Side-chain substitutions in a minibinder against ADP-ribose pyrophosphatase

The target was ADP-ribose pyrophosphatase, and the binder was a helical protein of 64 residues. All structures and binding changes described here were computational predictions, not experimental observations.

Target sequence: MPIKTPFVATDSIIECFDDNGNFNGIVLIKRGNRPYGTALPGGFVEIGERVEDACVREMKEETGLEVSLRHLLGVYSDPKRDPRFHTVSVVYISRASGFPKAGDDAKECALFHLSQIPWEDLVFDHEKILRDYLNYKENC

Starting design: SEEEEEEEEEEEKLLVGYSKEQREMILLLYDSLRELYKKPKNTPLKQMMIKYIRRYIKEIKAQQ

Computed backbone of the complex, before any changes:
Amino acid sequence: MPIKTPFVATDSIIECFDDNGNFNGIVLIKRGNRPYGTALPGGFVEIGERVEDACVREMKEETGLEVSLRHLLGVYSDPKRDPRFHTVSVVYISRASGFPKAGDDAKECALFHLSQIPWEDLVFDHEKILRDYLNYKENC
Amino acid sequence: SEEEEEEEEEEEKLLVGYSKEQREMILLLYDSLRELYKKPKNTPLKQMMIKYIRRYIKEIKAQQ
């Protein structure tokens, strides 16, 4: 019997720091598949997996970074946020040292200074997520 | 796989005659299938998503 439910995803704003503890920026991904554009790294939660563990796993897979989760930014659940399917994303702020590297997939990831976020190229609801992040960061 | 590649080629040939909105969704869904097929592990979620996406494409292609 088919069960119909939204897919659960997780995304993260990875704050990257250098060896001296200086903030170097956040990680964004240039998508190699539709919808084309720039996105936060992330992916789907597997059956039997905690969302925290999925987030850490996806950040390693997509960026090569070992992250620590620092804050639950929010749950993003607009049914139209993903043009493909009904998805719900649990979004974390996380921290890593070093530089991101794309894995063997077609995606390109890089560090962006907060002033360099390509707002007009963001896909899904990631503009809203990143604006919520900037508000959070300003009030901390 | 060869089945995945043949399916993609056949679908590109069959996009003529659909509305712009239908074509954009079909292409989104085909790209999603390609992403899933590249994943090395055949998890239960992967299997569920492939079946869901294939059904959704068929529903869009069912004219009228």
């Amino acid at each position: 019997m088919p069960i119909k439910t939204p897919f659960v995803a997780t995304d993260s704003i990875i704050e990257c720091f250098d060896d001296n503890g200086n903030f170097n920026g956040i990680v964004l991904i240039k998508r190699g598949n539709r919808p084309y554009g720039t996105a936060l790294p992330g992916g789907f939660v597997e059956i039997g997996e905690r969302v925290e563990d999925a987030c850490v796993r996806e950040m390693k897979e997509e960026t090569g970074l070992e992250v620590s989760l620092r804050h639950l930014l929010g749950v993003y659940s607009d049914p139209k946020r993903d043009p493909r399917f009904h998805t719900v994303s649990v979004v974390y702020i996380s921290r890593a040292s070093g530089f991101p590297k794309a894995g063997d997939d077609a995606k390109e990831c890089a560090l962006f200074h907060l002033s360099q976020i390509p707002w007009e190229d963001l896909v899904f609801d990631h503009e809203k997520i990143l604006r919520d992040y900037l508000n959070y960061k300003e009030n901390c | 796989s060869e089945e995945e590649e043949e399916e993609e080629e056949e679908e590109e040939k069959l996009l003529v005659g659909y509305s712009k909105e239908q074509r954009e969704m079909i292409l989104l869904l085909y790209d999603s299938l390609r992403e899933l097929y590249k994943k090395p592990k055949n998890t239960p979620l992967k299997q569920m998503m492939i079946k869901y996406i294939r059904r959704y494409i068929k529903e869009i292609k069912a004219q009228q």

The starting design sat mainly on target loops. On binder helix 2, Leu27 and Leu28 lay against target Arg34, with Leu28 also reaching target Pro35, Pro83 and Arg84. Binder Asp31 formed a salt bridge and a backbone hydrogen bond with target Arg34, while binder Glu35 engaged target Arg31 and Asn33.

On binder helix 3, Leu45, Met49, Tyr52 and Ile53 together covered an aromatic patch made of target Phe7, Phe44 and Phe85. Between these helices, binder Thr43 hydrogen-bonded to target Glu46. Each variant was built on the best design so far, called the baseline, and every substitution was in the binder.

1. For the Tyr52Phe and Tyr56Gln variant, the prediction was better binding. Both positions lay on helix 3. Phe52 kept the tyrosine's contacts with target Phe7 and Phe85 while shedding a hydroxyl, which may have suited that nonpolar surface. Tyr56 had only grazed target Arg84, and Gln56 made no lasting contact. Neither substitution could be credited alone, and both were carried into the new baseline.

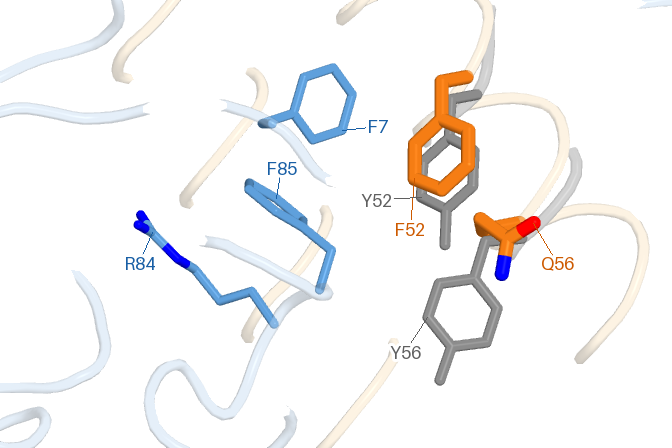
Tyr52Phe and Tyr56Gln near target Phe7, Arg84 and Phe85, with old side chains in gray, new ones in orange and target residues in blue. In every panel, a dashed line is a polar contact in that particular model; the text goes by what most predictions agree on, which may be fewer bonds.

2. With Ile53Phe, the predicted affinity for the target fell. The new ring on helix 3 rested on target Phe85, as isoleucine had, but neighboring binder Phe52 lost its contact with target Phe7. The bulkier side chain probably disturbed the fit next door, and Ile53 stayed.

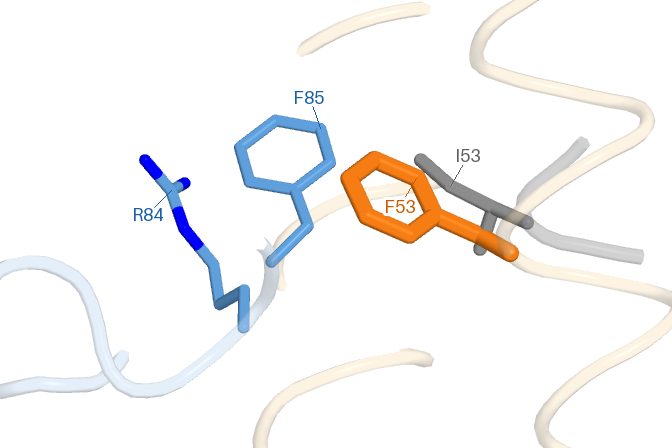
Ile53Phe beside target Arg84 and Phe85.

3. After Glu11Lys, computed affinity roughly held. Glu11, on helix 1, had no persistent contact with the target, whereas lysine brought a positive charge close to target Arg34. A flexible, exposed side chain can probably tolerate such a neighbor at little cost. The baseline was unchanged.

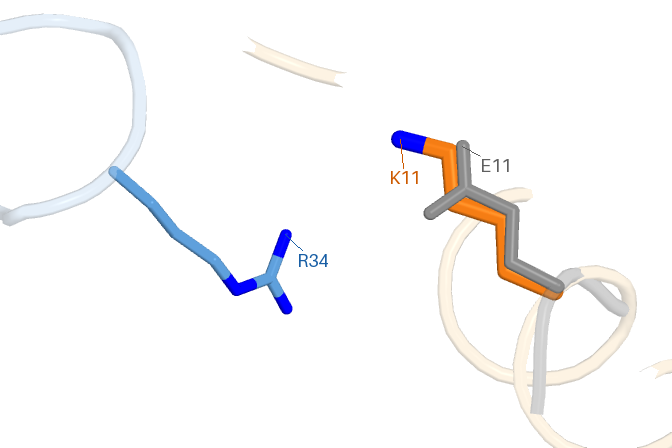
Glu11Lys and target Arg34.

4. With Leu29Arg and Lys38Glu in place, predicted binding was far weaker than for the baseline. On helix 2, Leu29 had brushed target Arg84 and Phe85, and Lys38 had brushed target Asp105. The variant could not be placed reliably on the target, so its contacts were unknown. Each substitution risked setting like charges together, though their effects could not be separated. Both were dropped.

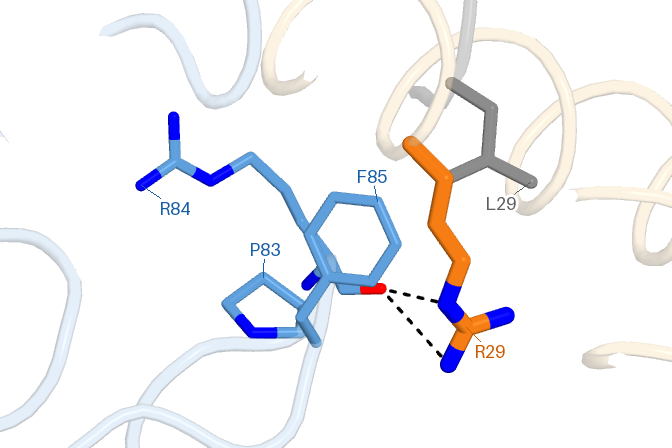
Leu29Arg near target Pro83, Arg84 and Phe85.

5. Here Leu27Arg and Met49Glu sharply lowered modelled binding. Leu27 had lain along target Arg34, and Met49 had touched all three phenylalanines of the target's aromatic patch. No dependable bound structure emerged. Plausibly, arginine was repelled by arginine, or glutamate was costly to strip of water among the rings. Neither was kept.

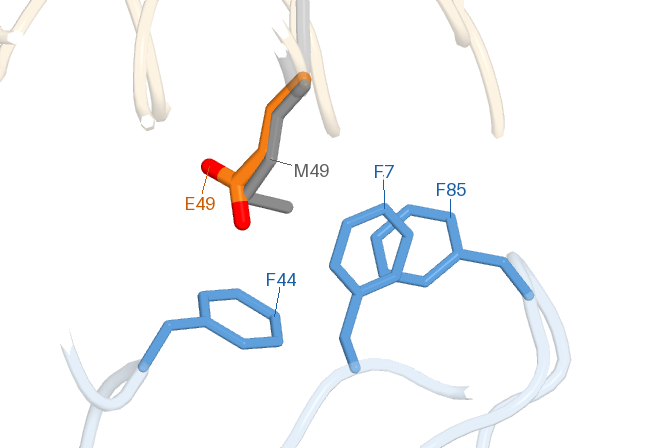
Met49Glu, laid onto the earlier design's pose, with target Phe7, Phe44 and Phe85.

6. For the Asp31Ser and Leu45Asp variant, the prediction was much worse binding. Asp31 had gripped both the side chain and backbone of target Arg34, and Leu45 had nestled against target Phe7 and Glu46. The variant's position on the target was uncertain. Serine could not form the salt bridge, while aspartate would put an acid beside another acid and a nonpolar ring. Either could have caused the loss, and the baseline stood.

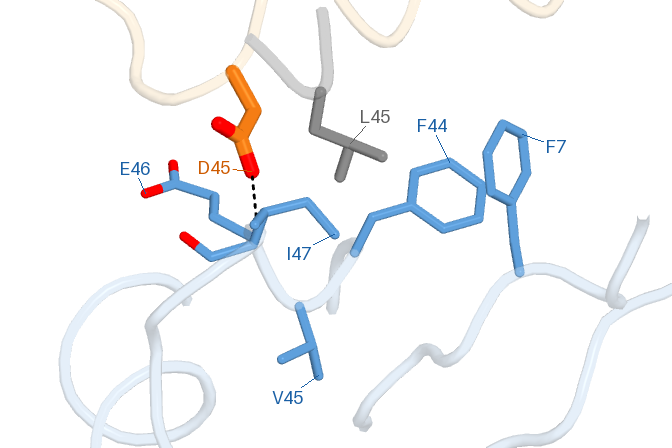
Leu45Asp with target Phe7, Phe44, Val45, Glu46 and Ile47.

7. With Glu11Tyr and Lys38His, predicted affinity stayed about where it was. Position 11 lacked a steady target contact before and after, and histidine gave up the lysine's faint contact with target Asp105. Elsewhere, binder Met48 gained contact with target Ile47, without evident benefit. Both substituted positions appeared peripheral, and the pair was not adopted.

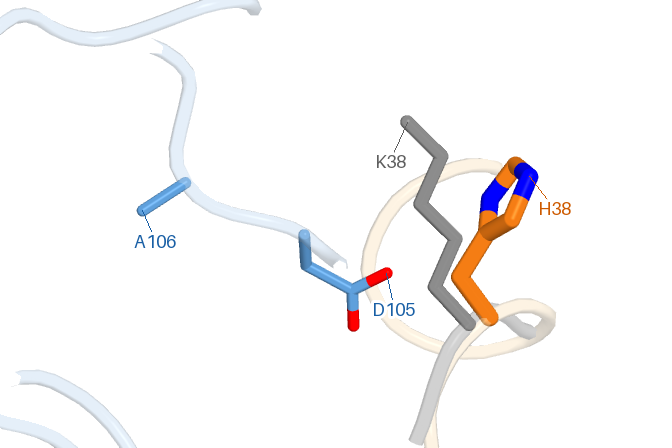
Lys38His near target Asp105 and Ala106.

8. Following Glu8Ser, computed affinity was essentially unchanged. Glu8, on helix 1, had skimmed target Arg34 and Tyr36, and serine formed a hydrogen bond to that arginine. An exposed hydrogen bond often just replaces one to water, which may explain the lack of gain. Glu8 remained.

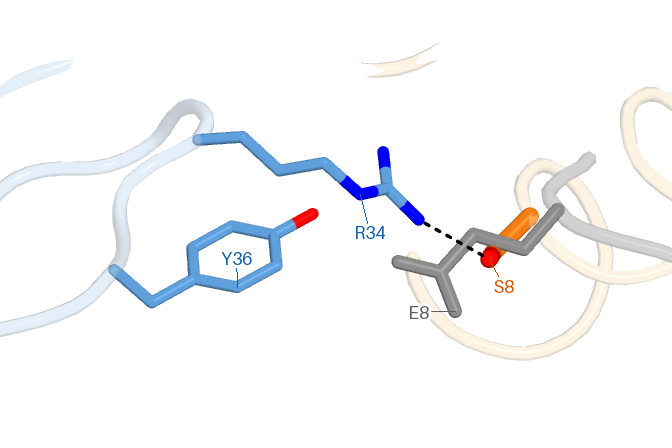
Glu8Ser beside target Arg34 and Tyr36.

9. With Leu27Tyr and Met49Leu in place, binding was predicted to be weaker than for the baseline. Tyr27 still lay on target Arg34, and Leu49 still touched target Phe7, Phe44 and Phe85, so the contacts did not explain the decline. Branched leucine may have fitted the rings less well than flexible methionine, or tyrosine may have been too bulky. Both were discarded.

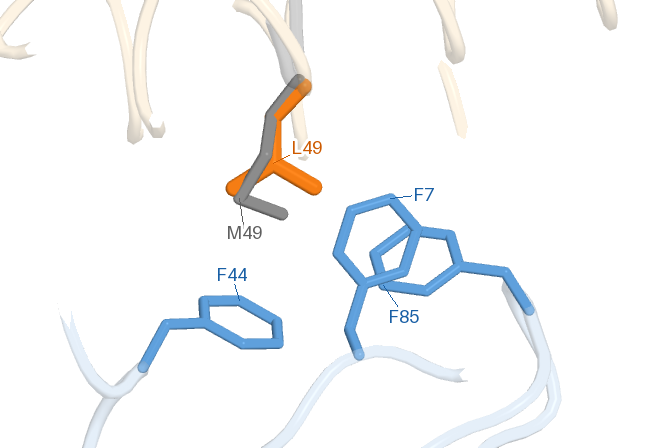
Met49Leu among target Phe7, Phe44 and Phe85.

10. Here Phe52Tyr and Arg55Ala kept modelled binding about level. The restored tyrosine met target Phe7 and Phe85 just as phenylalanine had, and position 55 on helix 3 had no sustained contact in either form. Unless the two effects cancelled, the hydroxyl mattered little, which cautioned against crediting the first variant's gain to Phe52 alone. The baseline was retained.

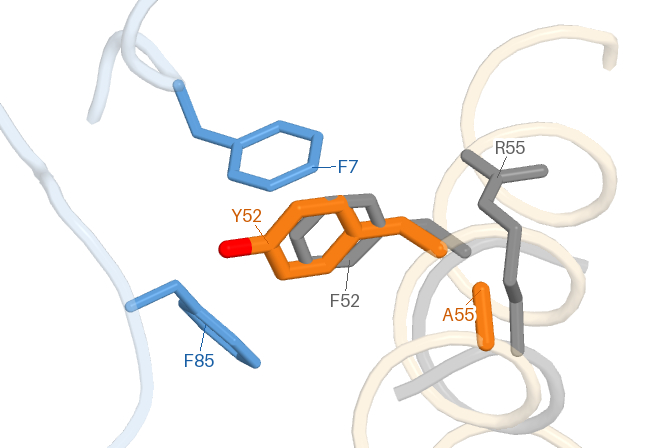
Phe52Tyr and Arg55Ala with target Phe7 and Phe85.

11. For the Ser32Ala variant, the prediction was better binding. This helix 2 position only lightly touched target Arg84 and Phe85 with either side chain, but binder Leu29 now settled against target Arg84. Alanine favors helices and has no hydroxyl to satisfy, so it may have steadied the helix or let it seat more snugly. Ala32 joined Phe52 and Gln56 in the baseline.

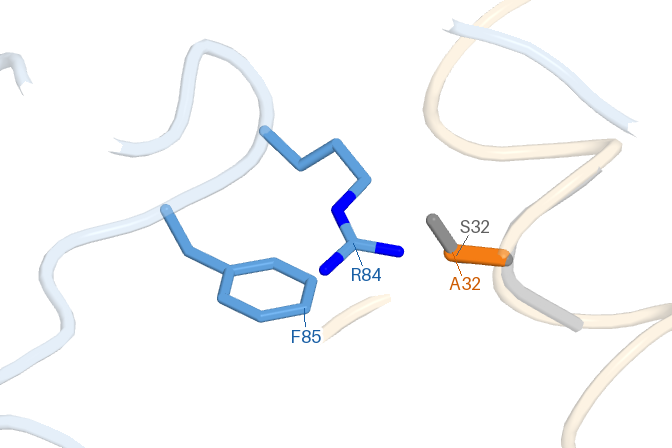
Ser32Ala beside target Arg84 and Phe85.

12. With Arg34Phe and Lys41Arg, the binder's predicted affinity barely moved. Binder Arg34, on helix 2, had been close to the like-charged target Arg34, whereas phenylalanine merely grazed target Asn33. Loop position 41 made no stable contact either way. Removing the apparent repulsion brought no visible reward, suggesting that it had been mild. Neither substitution was carried forward.

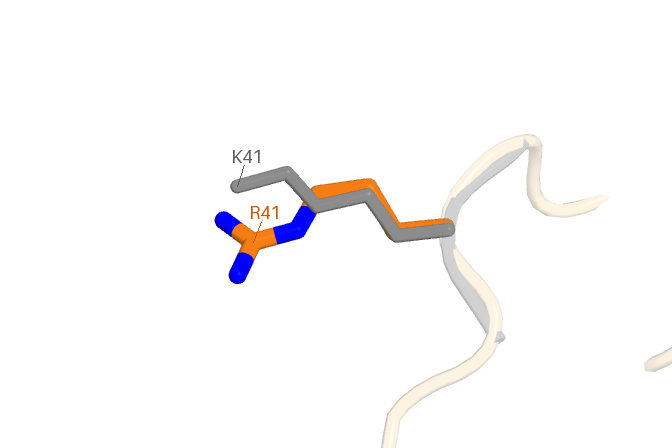
Lys41Arg, with no target residue close enough to be drawn.

13. As a result of Asp31Asn and Met49Phe, computed affinity decreased steeply. The variant had no trustworthy placement from which to read contacts. Asparagine lacked the charge that had paired Asp31 with target Arg34, and a rigid ring may have crowded the three target phenylalanines around Met49. The loss could not be assigned to either, and both were left out.

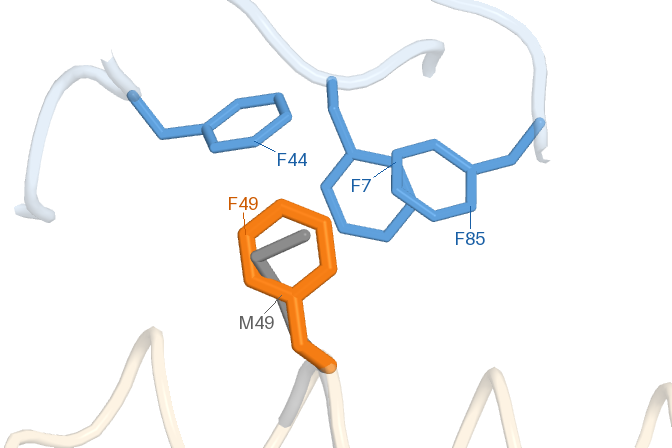
Met49Phe with target Phe7, Phe44 and Phe85.

14. With Lys39Glu in place, predicted binding was weaker than for the baseline. The lysine, in the loop after helix 2, had made glancing contact with target Glu58. Glutamate instead put a negative charge near target Glu61. Swapping attraction for repulsion beside this acidic stretch was the likely cause, and Lys39 was kept.

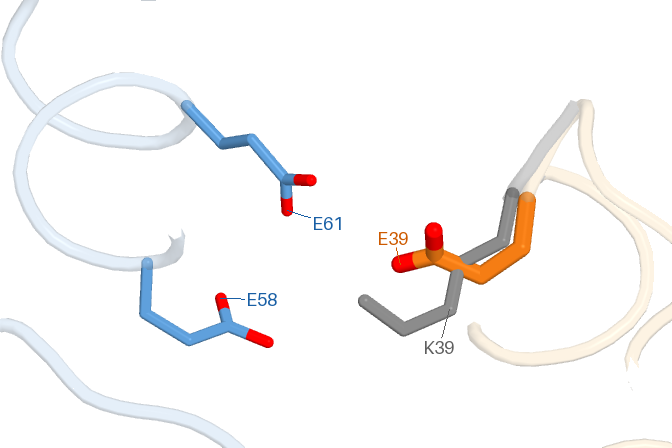
Lys39Glu near target Glu58 and Glu61.

15. Here Glu35Gln lowered modelled binding. In the baseline, Glu35 on helix 2 formed salt bridges with target Arg31 and Arg84. Glutamine stayed against target Asn33 and hydrogen-bonded to it, but lost both bridges. Because the two side chains are nearly the same size, the result pointed to the charge itself. Glu35 was retained.

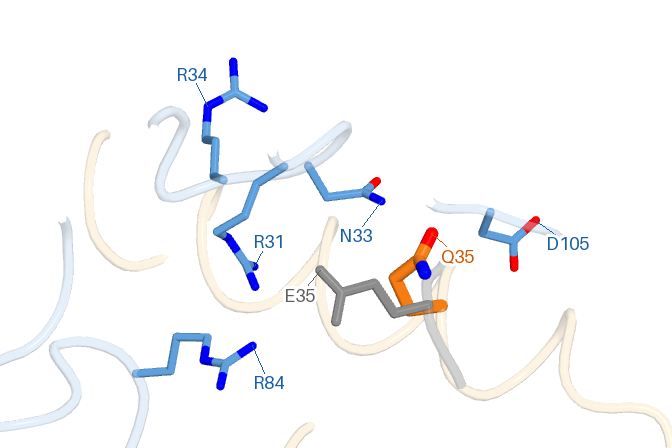
Glu35Gln with target Arg31, Asn33, Arg34, Arg84 and Asp105.

16. For the Lys38Arg variant, the prediction was about the same binding. Lys38 had no steady contact in this baseline, while arginine reached target Asp104 and formed a salt bridge. At the rim of the interface, water probably screened much of that attraction. The substitution was not adopted.

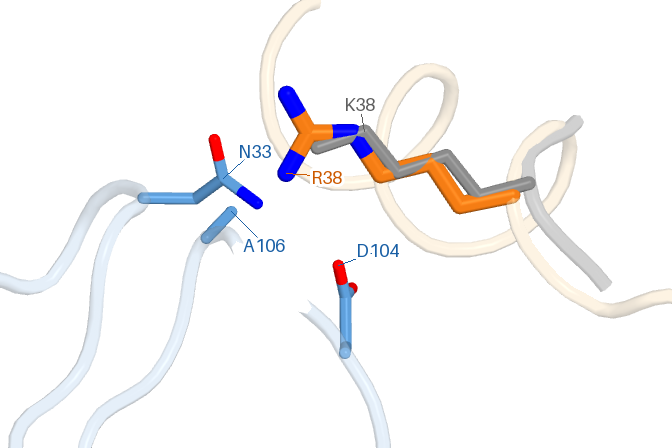
Lys38Arg with target Asn33, Asp104 and Ala106.

The best design overall was variant 11, carrying Ser32Ala, Tyr52Phe and Tyr56Gln. It was predicted to bind far better than the starting design, and its interface was modelled with confidence.

Final design: SEEEEEEEEEEEKLLVGYSKEQREMILLLYDALRELYKKPKNTPLKQMMIKFIRRQIKEIKAQQ

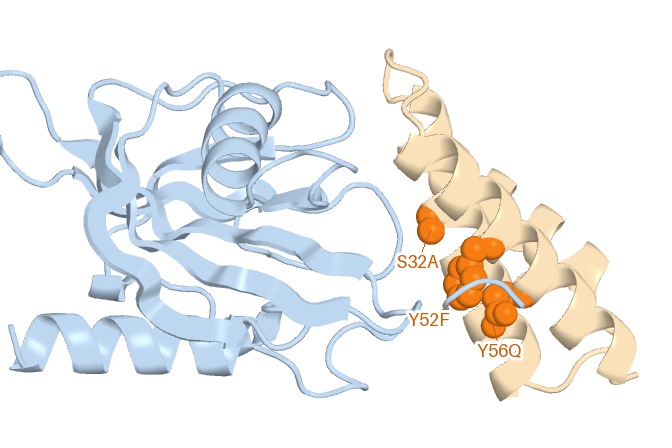
The final complex, with the target in pale blue, the binder in pale orange and side chains that differ from the start as orange spheres.

Against this target, the predictions favored a binder that matched two surfaces. On the arginine-rich loops, they favored acids at binder positions 31 and 35, leucines at 27, 28 and 29, and a small alanine at 32. The evidence for charge was clearest at Glu35, since Asp31 was only changed in pairs and Leu28 was never varied. On the aromatic patch, they favored nonpolar side chains of fitting size: Leu45, Met49, Ile53 and an aromatic ring at 52. Met49 was never changed alone, but every variant that replaced it fared worse.

The predictions argued against extra bulk at binder position 53, an acid at 39, loss of the acids facing the target's arginines and, less directly, new charges in place of the interface leucines or methionine. Added polar contacts at rim positions 8 and 38 brought no predicted gain.